The binder, a nanobody, covers a surface of BH3063 from Halalkalibacterium halodurans where a helix bearing charged, polar and hydrophobic side chains lies beside a partly hydrophobic loop.

Target sequence: MLVENGRMKCKTEEESDFYELLIQENLYPTLNYHVGSIPVHFALVPFKLALIERHSHMNEKRLMKRLKKRKWDVLFFSRERLATEHGRRLLVNDIYHILSQKPSFSLFETKKGLSH

Starting nanobody: QVQLVESGGGSVQAGGSLRLSCAASGTTLSRHALGWFRQAPGKEREGVAALIPISGRPYYADSVKGRFTVSLDNAKNTVYLQMNSLKPEDTALYYCAANNDKYSIRMAESSMDYWGQGTQVTVSA

Numbering is sequential along each chain and follows no antibody scheme. All structures and effects on binding are computed rather than measured. Each candidate mutates the baseline, the best binder so far.

## Candidate 1

Y59->I in CDR2 with I105->F in CDR3 is strongly disfavored by the calculation. In the baseline, Y59 hydrogen-bonds to the target's N93 backbone and rests against Y96, S100, L107 and F108, while I105 also meets Y96 and L107. The mutant has no reliable pose, perhaps because shrinking one side chain and enlarging the other spoils this shared fit.

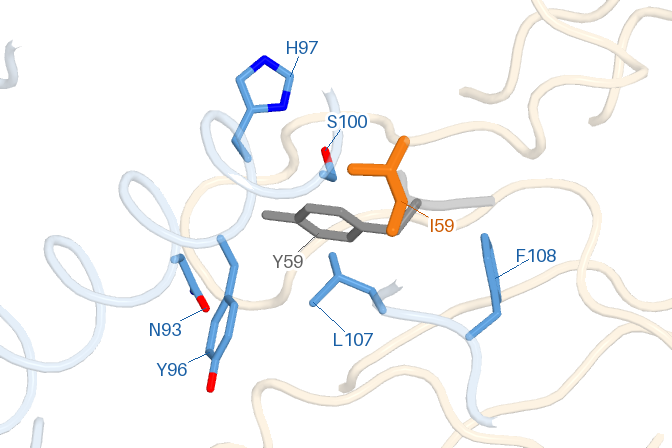
Y59->I near target N93, Y96 and L107, with the old side chain gray, the new one orange and target residues blue. Throughout, dashed lines are the polar contacts of just the one model drawn; the discussion ignores those that don't recur across predictions.

## Candidate 2

Predicted affinity is far lower with D101->F, Y103->F, R106->I and M107->I, all in CDR3. Phenylalanine can supply neither D101's salt bridge to target R89 nor Y103's hydrogen bond to target H86. M107, which lies against target F108, also changes, and no dependable pose emerges to separate these effects.

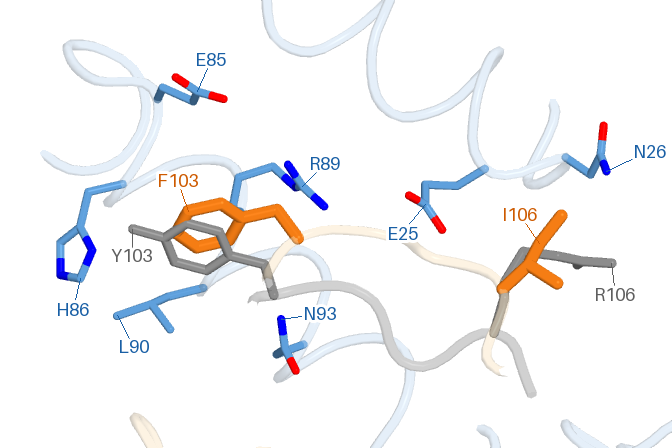
Y103->F and R106->I, laid onto the baseline pose, near target E25, H86 and R89.

## Candidate 3

Y59->S with S104->G in CDR3 underperforms badly in silico, leaving the binder's placement uncertain. S104 only grazes target R89, so losing the broad tyrosine ring is the likelier cause, although glycine may also loosen the loop.

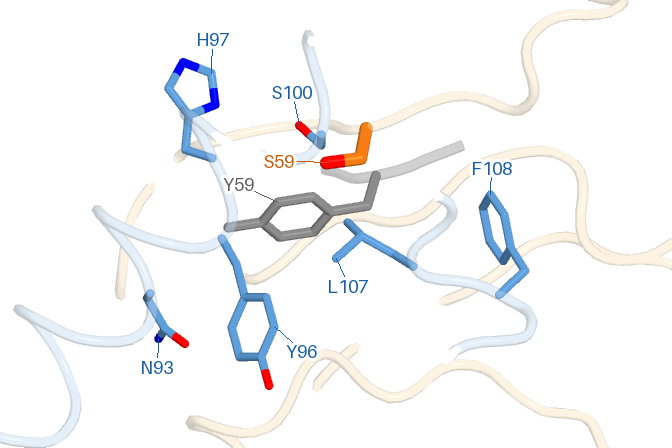
Y59->S near target Y96, S100, L107 and F108.

## Candidate 4

With Y103->E and I105->P, the modelled interaction gets much weaker and has no trustworthy geometry. Glutamate lacks the ring that Y103 lays against target H86, R89 and L90, and proline may distort CDR3 where it meets target Y96 and L107.

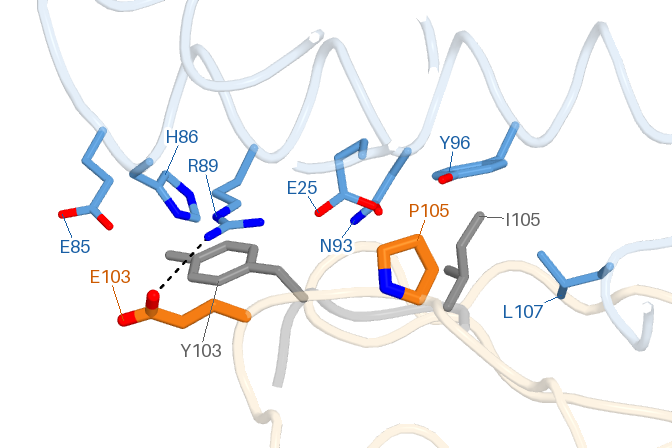
Y103->E and I105->P near target H86, R89, Y96 and L107.

## Candidate 5

The calculation heavily disfavors Y103->A, S104->F, I105->L and R106->M together. Alanine removes most of the side chain covering target H86, R89 and L90, and hydrophobic neighbors apparently cannot compensate. Without a credible pose, the cause stays uncertain.

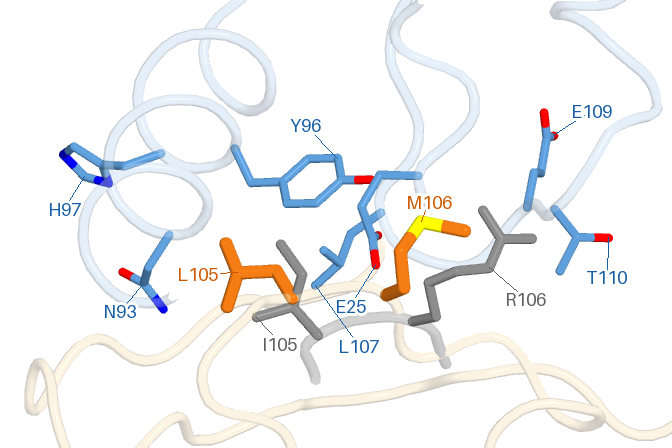
I105->L and R106->M near target E25, Y96 and L107.

## Candidate 6

I52->F and I54->F in CDR2 give far lower predicted affinity. Both rings find partners: F52 reaches target L107, and F54 extends its position's contact from target H86 to R89 and L90. However, the binder shifts, Y59 leaves target N93 and Y96, and framework K65 loses its hydrogen bond to the target's S100 backbone. The added bulk seems to displace better contacts.

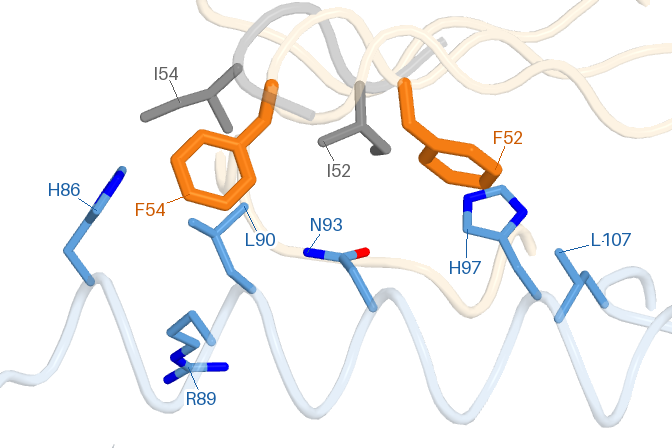
I52->F and I54->F near target H86, R89, L90 and L107.

## Candidate 7

S104->R with M107->F outperforms the baseline in silico. Where serine only brushed target R89, the long, positive arginine forms salt bridges with target E25 and E109. The binder's F107 keeps the contact with target F108 and pairs its backbone with those of target L107 and E109. These gains appear to outweigh lost hydrogen bonds to target N93 and H97. Both mutations enter the baseline, their separate contributions unresolved.

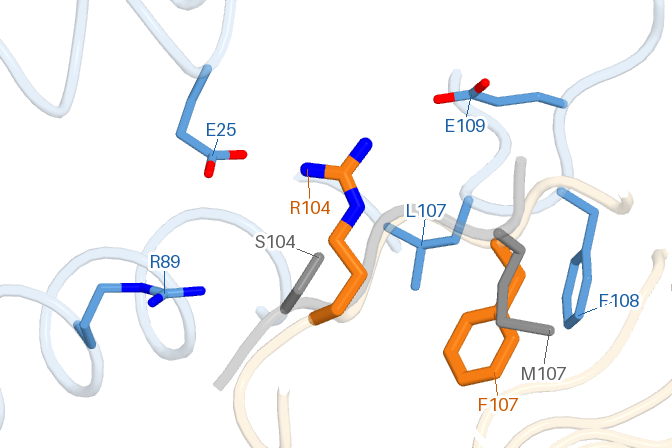
S104->R and M107->F near target E25, F108 and E109.

## Candidate 8

Y59->E, D101->T, I105->V and R106->K make the modelled interaction much weaker. E59 retains only target F108 among the tyrosine's partners, and neutral T101 loses the salt bridge to target R89. V105 and K106 both touch target Y96 and L107, but the binder moves and its R57 separates from target D94 and H97. A poorer hold on the helix is a plausible cause.

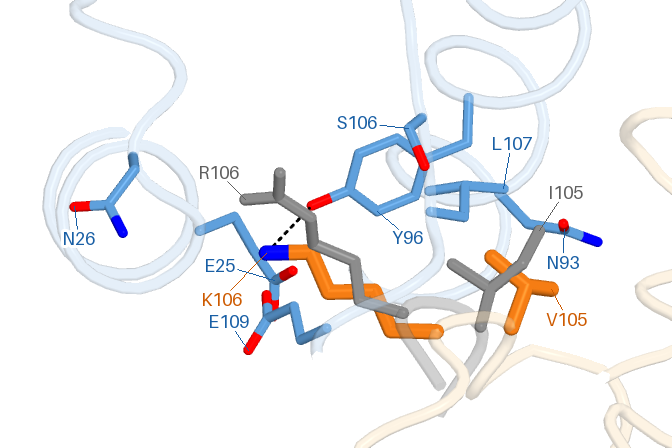
I105->V and R106->K near target Y96, L107 and E109.

## Candidate 9

A50->N, Y59->L, R106->K and A108->I together lower predicted affinity. The small alanines, in CDR2 and CDR3, sit against target F108 and E109 respectively, whereas their larger replacements hardly touch them. L59 keeps target H97 and L107 as neighbors but cannot make tyrosine's hydrogen bond to H97. K106 preserves the salt bridge to target E109.

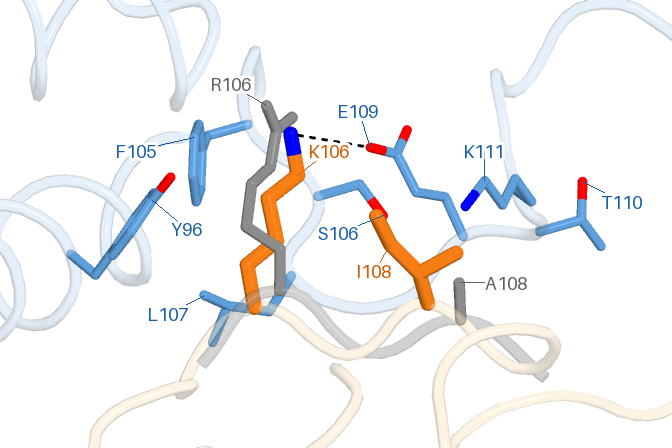
R106->K and A108->I near target Y96, L107 and E109.

## Candidate 10

Combining A50->T, R57->K, I105->D and F107->Y is strongly disfavored by the calculation, which cannot place the binder reliably. Aspartate puts a charge where isoleucine met target Y96 and L107, probably a costly mismatch, though the other mutations may contribute.

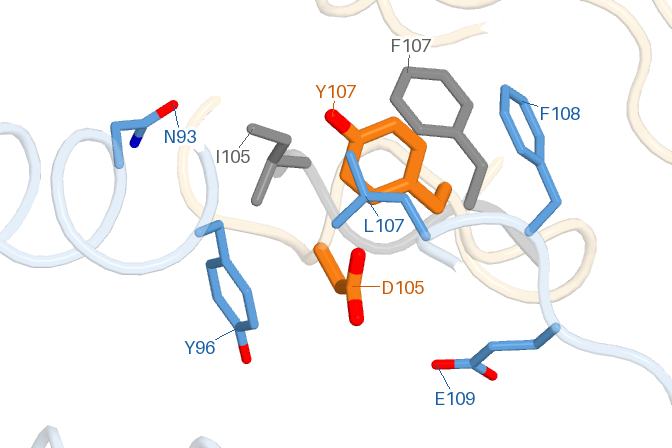
I105->D and F107->Y, laid onto the baseline pose, near target Y96, L107 and F108.

## Candidate 11

With I54->V, I105->V, F107->M and A108->S, predicted affinity is higher. V54 trades target H86 for L90, a fitting hydrophobic partner, and V105 still covers target Y96 and L107. The restored M107 keeps the backbone pairing with target L107, although positions 107 and 108 release target F108 and E109. In CDR2, S55 and R57 gain hydrogen bonds to target N93 and H97 respectively, suggesting that the binder settles better against the helix. The whole set is carried forward.

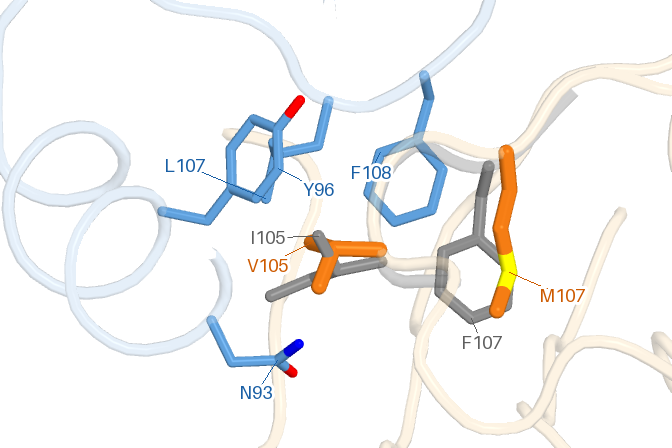
I105->V and F107->M near target Y96, L107 and F108.

## Candidate 12

R57->I, Y59->W, Y103->T and V105->Y underperform by a wide margin in silico. Uncharged I57 forfeits the salt bridge to target D94, and T103 gives up tyrosine's close fit on target H86, R89 and L90. The larger W59 and Y105 find new contacts in a shifted pose, but D101 parts from target R89.

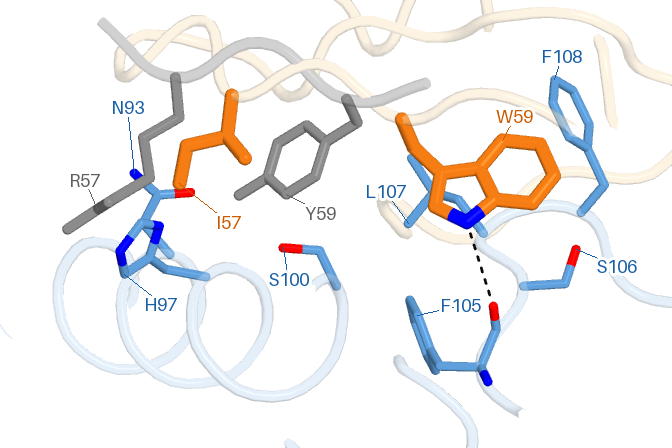
R57->I and Y59->W near target H97, F105, L107 and F108.

## Candidate 13

The modelled interaction gets weaker with K102->P and M107->F. CDR3 position 102 has no stable target contact before or after. F107 regains target F108 and E109, while V54 and S55 lose target L90 and N93. Either that exchange or proline's constraint on the loop could be responsible.

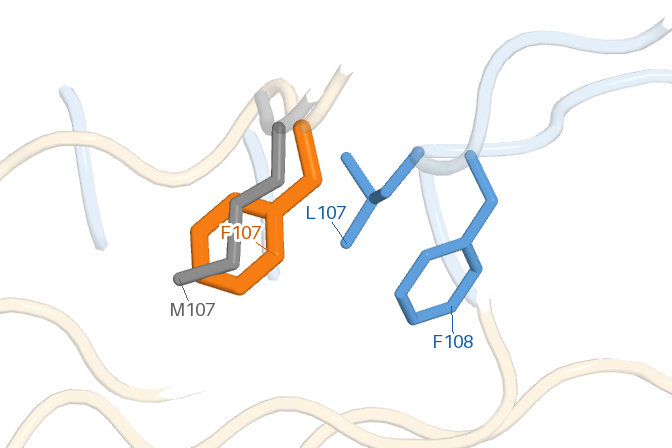
M107->F near target L107 and F108.

## Candidate 14

D101->G with R106->Y sharply lowers predicted affinity and yields no convincing pose. Glycine removes the charge paired with target R89, and tyrosine replaces an arginine that hydrogen-bonds to target Y96. Either loss may matter.

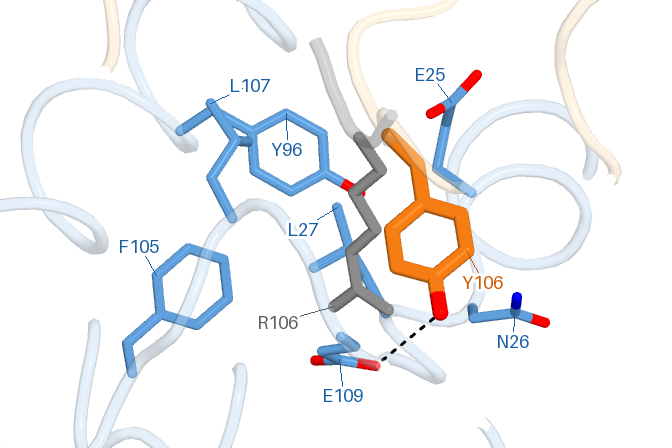
R106->Y near target E25, Y96 and L107.

## Candidate 15

R106->K with M107->Y is disfavored by the calculation. Lysine stays against target Y96 and adds target F105, but loses arginine's hydrogen bond to Y96. Y107 keeps the backbone pairing and reaches target F108. The extra packing may not repay the missing bond.

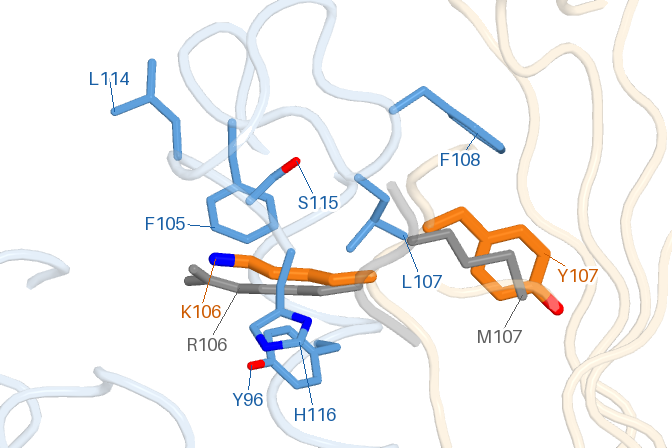
R106->K and M107->Y near target Y96, F105 and F108.

## Candidate 16

After V54->N and S55->Y, the modelled interaction is much weaker. Polar N54 loses valine's hydrophobic contact with target L90. Y55 hydrogen-bonds to the target's N93 backbone and touches D94. These modest differences do not fully explain so large a decline.

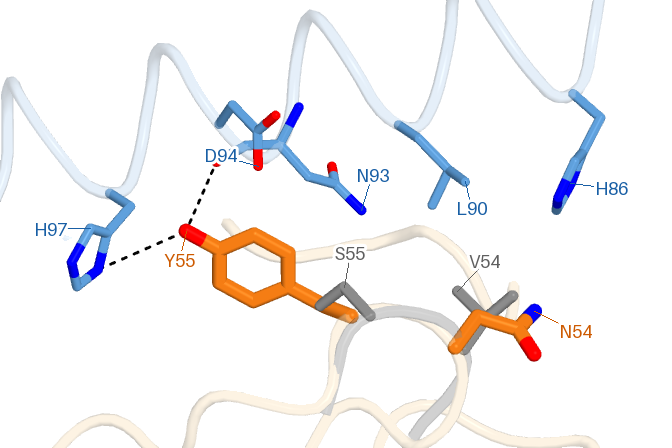
V54->N and S55->Y near target L90, N93 and D94.

## Candidate 17

I52->K with R104->K underperforms severely in silico. Despite keeping the positive charge, K104 does not reproduce arginine's salt bridge to target E25, possibly for lack of reach. K52 finds no lasting partner, and nearby S55 loses target N93, so both mutations are suspects.

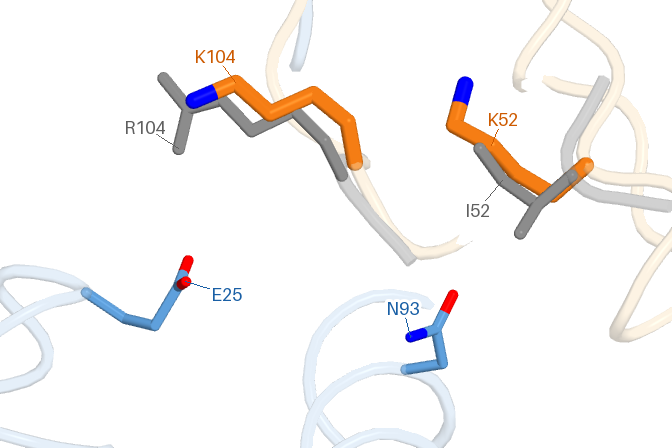
I52->K and R104->K near target E25 and N93.

## Candidate 18

Y103->R and S110->D in CDR3 leave predicted affinity far lower and the pose unresolved. S110 only skims target K111, which points to position 103, where arginine removes the aromatic ring and may repel target R89.

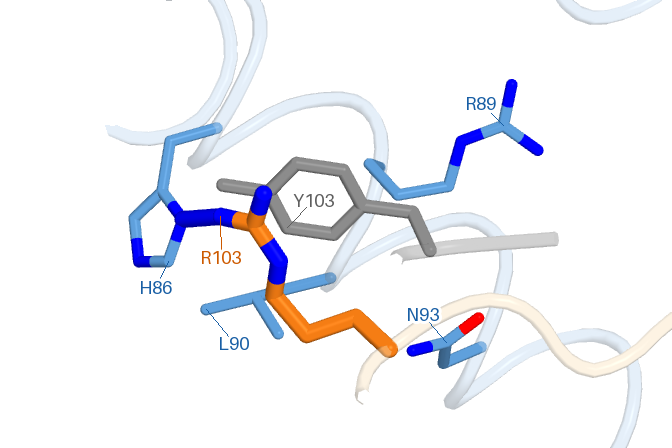
Y103->R near target H86, R89, L90 and N93.

## The resulting design

Candidate 11 is the best design overall and is favored over the start by the calculation. Its net mutations are I54->V, S104->R, I105->V and A108->S.

Final sequence: QVQLVESGGGSVQAGGSLRLSCAASGTTLSRHALGWFRQAPGKEREGVAALIPVSGRPYYADSVKGRFTVSLDNAKNTVYLQMNSLKPEDTALYYCAANNDKYRVRMSESSMDYWGQGTQVTVSA

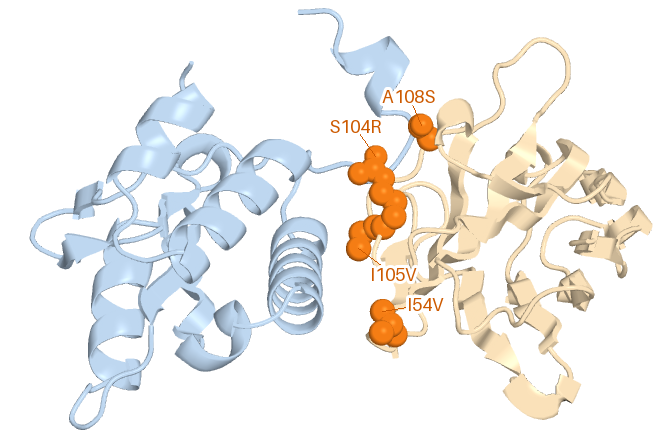
The whole final complex, with the target pale blue, the binder pale orange and side chains that differ from the start as orange spheres.

The predictions favor a binder with tyrosines at 59 and 103, the first spanning target Y96, H97, S100 and L107, the second covering target H86, R89 and L90. Complementary charges surround them: the binder's R57, D101 and R104 pair with target D94, R89 and E25 respectively. Compact hydrophobic side chains suit positions 54 and 105, while S55 and R106 provide hydrogen bonds to target N93 and Y96. Alanines at 50 and 61 accommodate target F108, and M107 pairs with target L107 through its backbone.

Because every candidate combines mutations, these preferences are inferences. The calculations argue against replacing either tyrosine, breaking those salt bridges, adding bulk at 52, 54 and 55, or placing a charge, proline or aromatic ring at 105. New contacts tend not to raise predicted affinity when they shift the binder's seating on the helix.